The target is a DUF5082 family protein from Salipaludibacillus, or possibly one domain of it. Its site is a largely hydrophobic stretch of helices and connecting loops, edged with charged residues. The binder is an 83-residue minibinder that lays two helices along this surface.

Target sequence: MITDVSSLNNQITNLRSSIYSMNQQVSLKTEEISRLKMALSDLNGYSSEFDSSKKLCLMPELTAKTWFGSLASKFQSFQSGDLQRGYLALSQNQLNNVIANVEEKISTLESSVNQLERNISSHNTRINQLTEQRNQELRRT

Starting binder: SLREEFRRRVAAATRRYHDALLRTLERGRREAEEDAEELGEEEVEARAAERDERIDRVGKDLGYGYLDALQDILEDDIRKALA

Predicted complex (target, then binder):
């Protein structure tokens, strides 16, 4: 069924309005991706600082001037065991979970932007088709 | 930078833990020297056992307190990074 020029113009206007809205969404999501990537860089830096300094749990070194003997050995076992495990858990259980969540959010946003960009491309293709139909209809009259 | 501020806060918490542990150990060493000058051999050994248990307990409490301080720093600085 052939539609008139007014109907074709309305369809083109609606598609352009949708493209405008989708471009606004792309801009907002791209900005959020940028902020999250900067946060991810900071969080990876924190993780690196924690991991590179884990041996600080073995300090201060127990010597004859401070504390020695069999009980000093038991405390050194605490330092190299429970204390180091707790230190590393701050990185592994808390920080790594946050990093993973941020990475997942970035991936989801990137997928959303990609879908929006595909939709914009499809809308532009349809506008081109409708414009040609309108031009043909104008030539018949 | 946020990484540099984080490093400095962690270093400060670590230094406080180290200093507190060293003060605890030094106090214990001074007590042992005083006991050796004032008490008999059996009493010195009994007090040494009690002191060693106390220092172990206090040292572990300081270690867990250090981890709590690090957790607080991490929670705060994660919020800064995500803001």
């Amino acid at each position: 069924m052939i539609t008139d020029v007014s109907s074709l113009n309305n369809q083109i206007t609606n598609l352009r309005s949708s493209i405008y809205s989708m471009n606004q969404q792309v801009s907002l999501k791209t900005e959020e991706i940028s902020r999250l990537k900067m946060a991810l860089s900071d969080l990876n830096g924190y993780s690196s600082e924690f991991d590179s300094s884990k041996k600080l749990c073995l300090m201060p070194e127990l010597t004859a001037k401070t504390w020695f003997g069999s009980l000093a050995s038991k405390f050194q076992s605490f330092q190299s065991g429970d204390l180091q495990r707790g230190y590393l858990a701050l990185s592994q259980n808390q920080l790594n979970n946050v990093i993973a969540n941020v990475e997942e959010k970035i991936s989801t946003l990137e997928s959303s932007v990609n879908q929006l960009e595909r939709n914009i491309s499809s809308h532009n293709t349809r506008i081109n088709q409708l414009t040609e139909q309108r031009n043909q209809e104008l030539r018949r009259t | 930078s946020l990484r540099e501020e984080f490093r400095r806060r962690v270093a400060a918490a670590t230094r406080r833990y180290h200093d507190a542990l060293l003060r605890t150990l030094e106090r214990g060493r001074r007590e042992a020297e005083e006991d050796a000058e004032e008490l008999g051999e059996e009493e010195v050994e009994a007090r040494a056992a009690e002191r060693d248990e106390r220092i172990d307990r206090v040292g572990k409490d300081l270690g867990y307190g250090y981890l709590d301080a690090l957790q607080d720093i991490l929670e705060d600085d994660i919020r800064k990074a995500l803001a």

All structures and outcomes described here are computed, and none has been measured. Each trial alters the working design, meaning the best binder so far, and is compared with it.

## Trial 1: L2D and L70A

The binder bearing L2D and L70A is predicted to stick to the target less well than the working design. In the first helix, L2 rests against target D42 and Y46, whereas aspartate brings a like charge near D42. In the second, alanine gives up the packing of L70 on target Y87 and L90. Either repulsion or lost hydrophobic contact could be responsible, and neither substitution is kept.

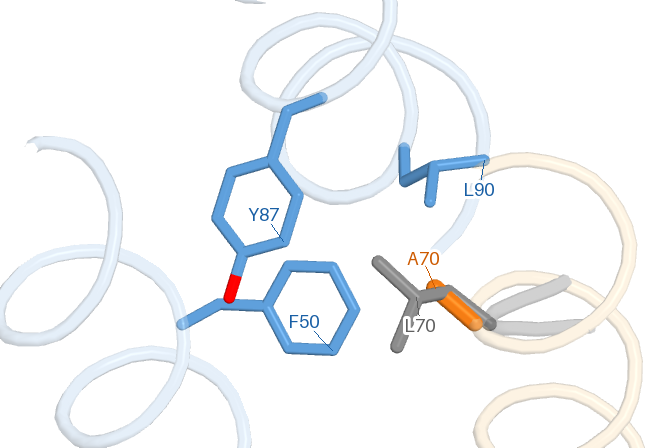
L70A near target F50, Y87 and L90, with the old side chain gray, the new one orange and target residues blue. In every panel, a dashed line is a polar contact in that particular model; only those that persist from model to model count as bonds in the text.

## Trial 2: L67F

If L67F goes ahead, the working design is expected to remain by far the better binder. Both side chains meet target L83, G86 and Y87 from the middle of the second helix, but elsewhere binder D77 loses its backbone hydrogen bond to target Y46, and binder I78 leaves target L43. The rigid ring may fit poorly enough to shift the helix. Leucine stays.

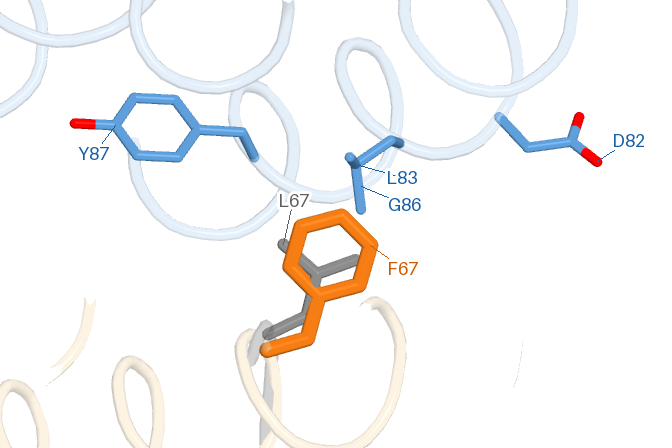
L67F beside target L83, G86 and Y87.

## Trial 3: L2M and V10M

Following L2M and V10M, the modelled complex shows essentially unchanged binding. M2 only grazes target D42 and Y46, while M10 covers target F50 as valine does. The longer side chains find no new partners, and neither is adopted.

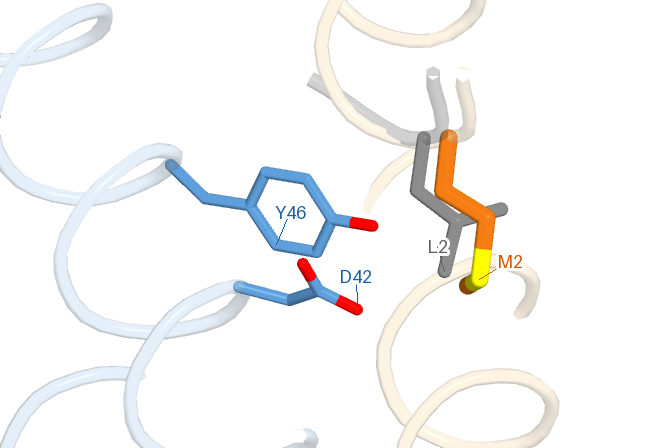
L2M near target D42 and Y46.

## Trial 4: D56Y

Where D56Y is made, the binder's predicted affinity climbs. The aspartate, in the second helix, scarcely reaches target W67, L71 and F75. Tyrosine packs against all three and target K74, and binder E53 now meets target L71. Replacing a small charged group with a broad ring probably suits this nonpolar patch. Y56 joins the working design.

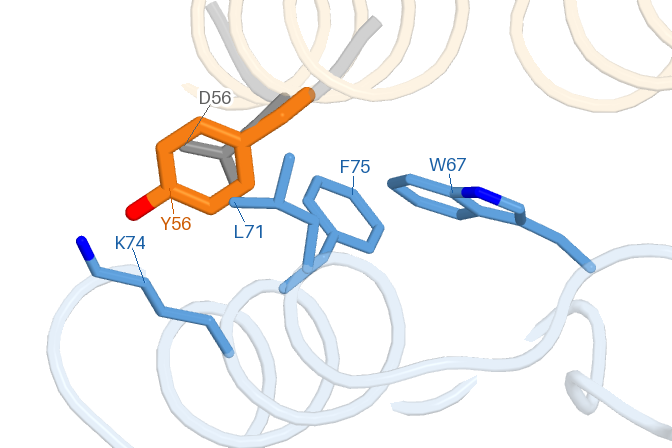
D56Y among target W67, L71, K74 and F75.

## Trial 5: E75Q

With E75Q in place, the target is predicted to be engaged about as well as before. Glutamate and glutamine both merely brush target Q94, so the charge at this peripheral position seems unimportant. E75 remains.

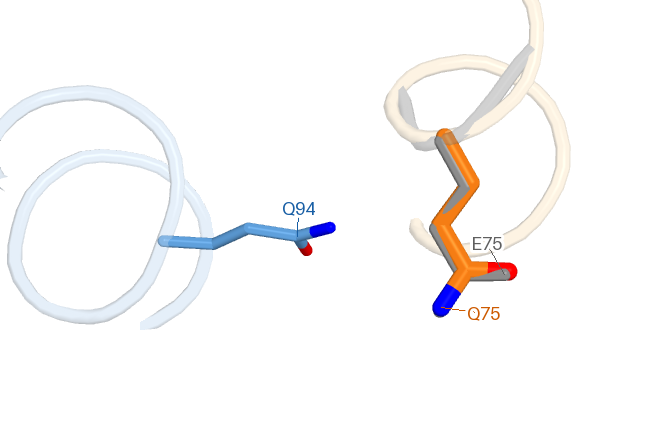
E75Q near target Q94.

## Trial 6: F6Y

Engineered into the working design, F6Y loosens computed binding. F6 lies against target Y46, E49 and F50, but tyrosine keeps only Y46, and nearby binder L2 loses its packing. The added hydroxyl is probably hard to accommodate there, displacing the ring. Phenylalanine is retained.

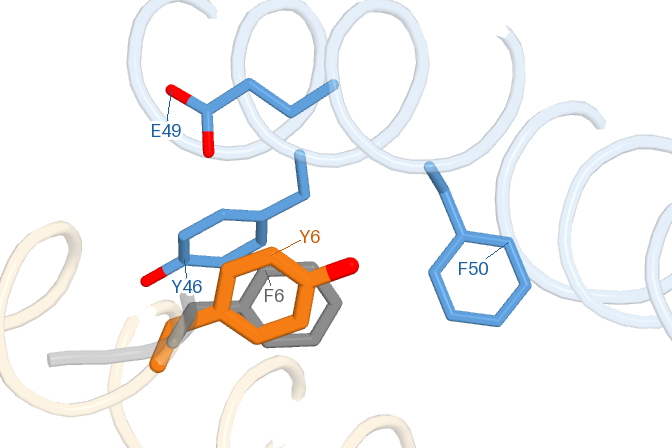
F6Y beside target Y46, E49 and F50.

## Trial 7: Q71R

The binder bearing Q71R is expected to hold the target about as well as the working design. Both residues lean on target L90, presumably through their methylene groups, and the positive charge gains no partner. Q71 stays.

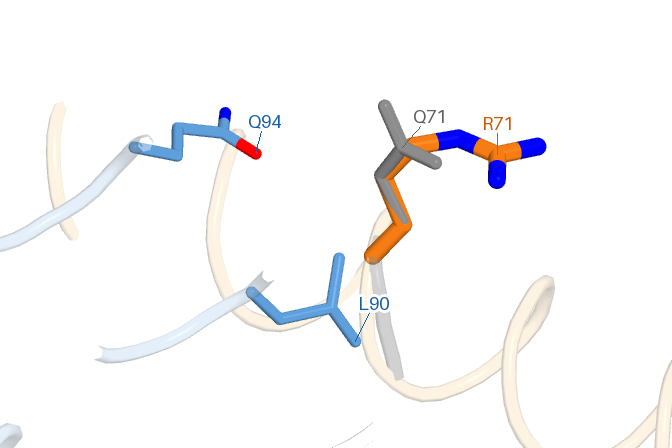
Q71R near target L90 and Q94.

## Trial 8: L2A and L82A

If L2A and L82A go ahead, the working design is predicted to be the better binder. A2 hardly reaches target D42 and Y46, and A82 gives up leucine's light contacts with target A39, L43, V98 and V102. Binder V10 also leaves target F50. Trimming both ends of the chain may unsettle this end of the interface, though the two effects cannot be separated. Both leucines remain.

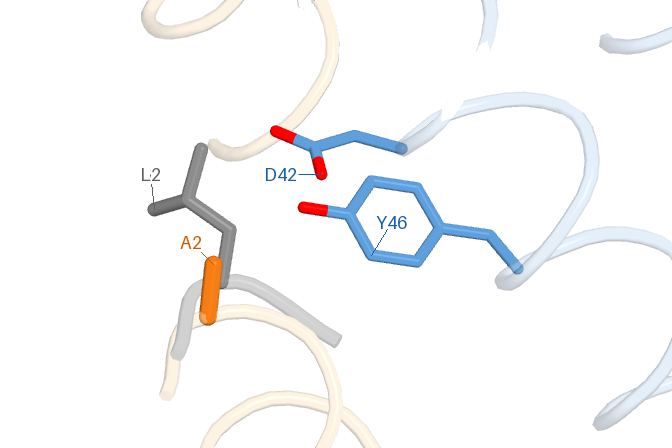
L2A near target D42 and Y46.

## Trial 9: I55A and Y56F

Following I55A and Y56F, the complex shows little change in predicted binding. Alanine still touches target W67, and phenylalanine preserves tyrosine's contacts with target W67, L71, K74 and F75. Neither the bulk at 55 nor the hydroxyl at 56 appears essential. The pair is not carried forward.

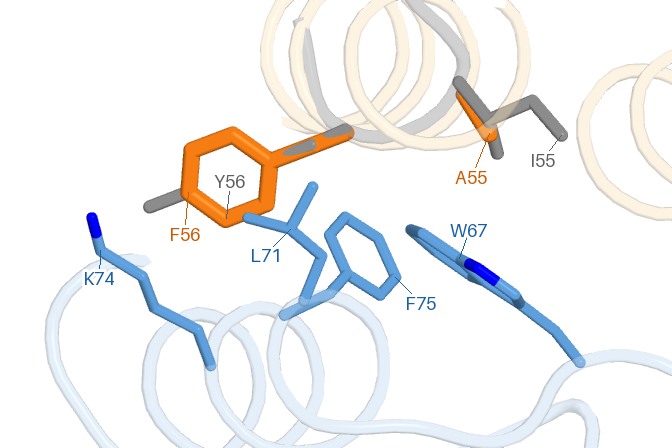
I55A and Y56F beside target W67, L71, K74 and F75.

## Trial 10: K60Q and A81L

Where K60Q and A81L are made, computed affinity is roughly preserved. Q60 keeps lysine's contact with target F78 but loses F75. Near the binder's C-terminus, L81 keeps target L43 and trades Y46 for A39 and D42. Binder R3 gains a salt bridge to target D42 as binder L2 loses its packing. Gains and losses may cancel, and the working design stands.

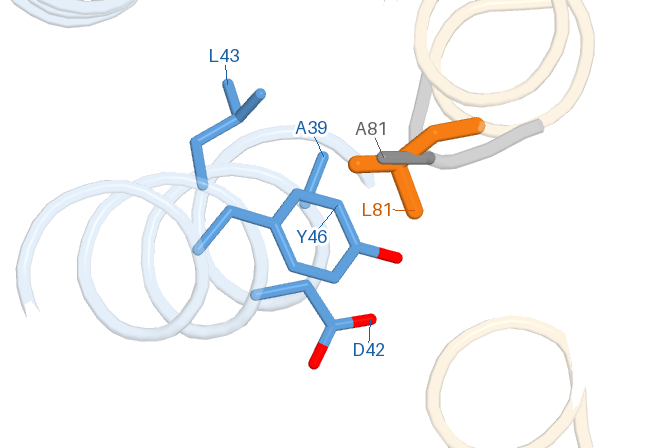
A81L among target A39, D42, L43 and Y46.

## Trial 11: V10F and D77G

With V10F and D77G in place, the target is engaged better in the prediction. V10 meets only target F50, whereas phenylalanine also spans E49, S53 and Y87. G77 gives up aspartate's packing on target Y46 but keeps the backbone hydrogen bond, and binder L74 gains target F50. Wider aromatic coverage could help, as could removing a charged side chain beside Y46. Neither is tested alone, and both enter the working design.

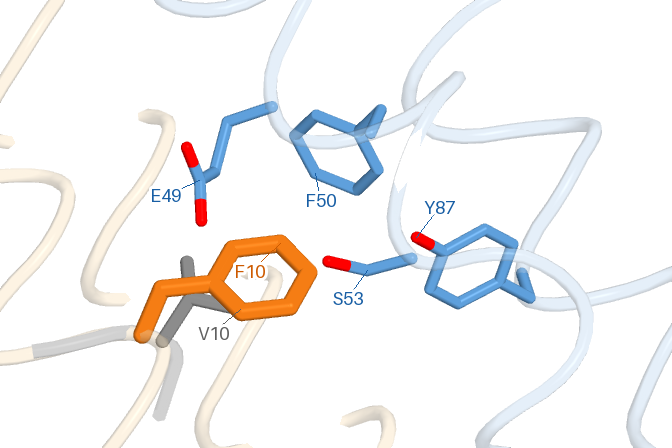
V10F against target E49, F50, S53 and Y87.

## Trial 12: R7P and F10M

Engineered into the working design, R7P and F10M largely preserve predicted binding. Proline touches target E49 as arginine does, while M10 keeps target E49 and F50 but loses S53 and Y87. Proline usually strains a helix, and the contacts do not explain its tolerance here. Neither substitution is kept.

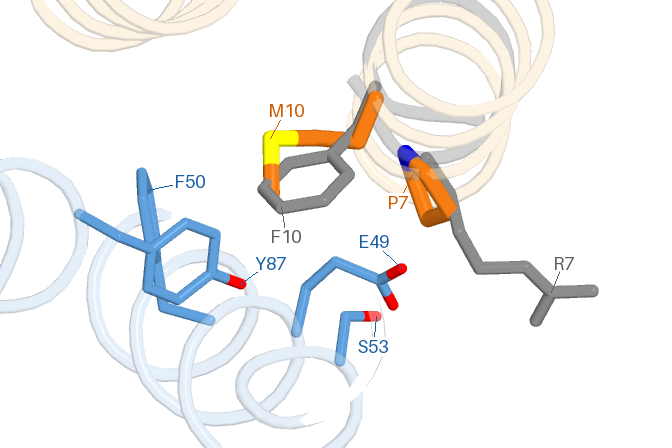
R7P and F10M near target E49, F50, S53 and Y87.

## Trial 13: Y56H

The binder bearing Y56H is modelled as sticking about as well as the working design. Histidine meets the same target residues, W67, L71, K74 and F75. Since three different rings serve here, a flat packing face seems to matter more than its exact chemistry. Y56 remains.

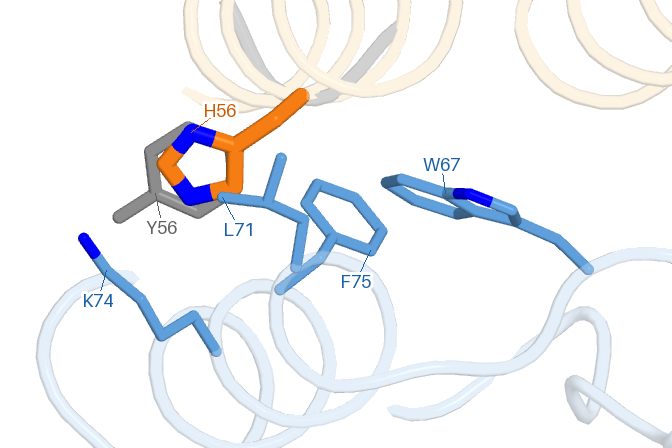
Y56H among target W67, L71, K74 and F75.

## Trial 14: I55V and A81K

If I55V and A81K go ahead, the working design is expected to bind better. Valine maintains the contact with target W67. K81 leaves target L43 for D42 and Y46, forming a salt bridge with D42, while binder L2, F6 and L74 each lose a contact. Because alanine is tolerated at 55 in trial 9, lysine is the likelier cause, its ion pair perhaps failing to repay the disturbed packing. Both are discarded.

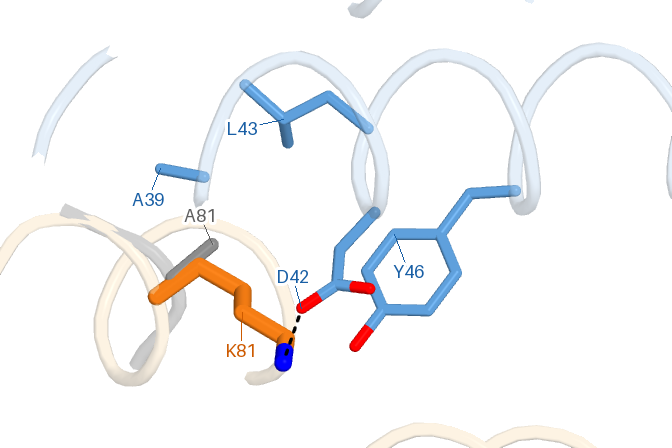
A81K near target D42, L43 and Y46.

## Trial 15: H18F

Following H18F, the computed complex shows about the same binding. In the first helix, H18 packs on target L56, M59 and P60 and hydrogen-bonds to the L56 backbone. Phenylalanine loses that bond and P60, and binder T14 and Y17 lose contacts too. Its greater hydrophobicity may compensate, but the contacts alone do not account for the result. H18 stays.

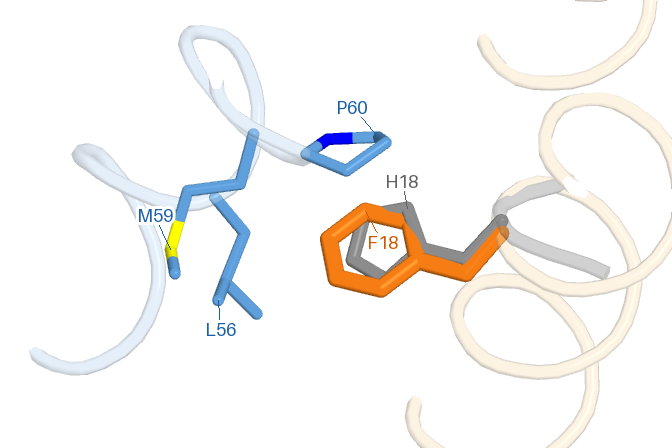
H18F beside target L56, M59 and P60.

## Trial 16: R3H and F10M

Where R3H and F10M are made, predicted affinity holds roughly steady. H3 keeps arginine's contact with target G45 and adds hydrogen bonds to its backbone and to target E49. M10 retains target F50 and Y87 but loses E49 and S53. Methionine has now stood in twice for F10, suggesting that the ring is not essential. Neither substitution is adopted.

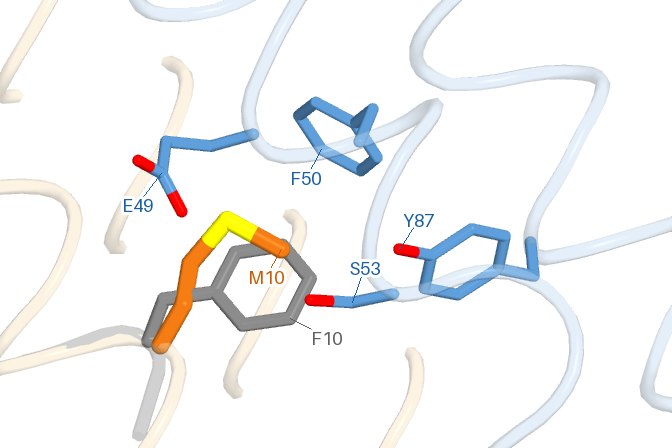
F10M near target E49, F50, S53 and Y87.

## The final design

The best design carries V10F, D56Y and D77G. It is predicted to bind far better than the starting binder, with a confidently modelled interface.

Final binder: SLREEFRRRFAAATRRYHDALLRTLERGRREAEEDAEELGEEEVEARAAERDERIYRVGKDLGYGYLDALQDILEDGIRKALA

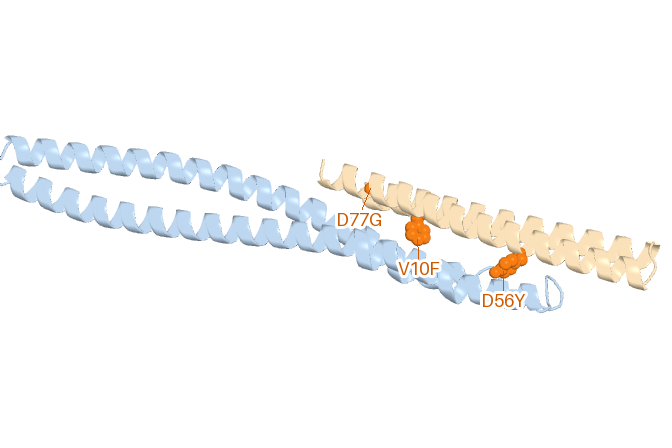
The final complex, with the target pale blue, the binder pale orange and side chains that differ from the start as orange spheres.

## What the target wants

The predictions favor nonpolar packing along both binder helices. Position 56 does best with a ring against target W67, L71, K74 and F75. Around target Y46 and F50, they favor phenylalanine at 6 and the pairing of phenylalanine at 10 with glycine at 77, although methionine may serve at 10. Leucine suits position 67, facing target L83, G86 and Y87. Binder L21, L25, L74 and I78 supply further hydrophobic contact, but are untested. Positions 18, 55, 71 and 75 tolerate some variation.

The clearest things to avoid are phenylalanine at 67 and tyrosine at 6. Paired substitutions also argue, less firmly, against aspartate at 2, lysine at 81, and trimming the leucines at 2, 70 and 82 to alanine. No design that adds a salt bridge improves predicted binding, so a close fit to the hydrophobic surface appears the better guide.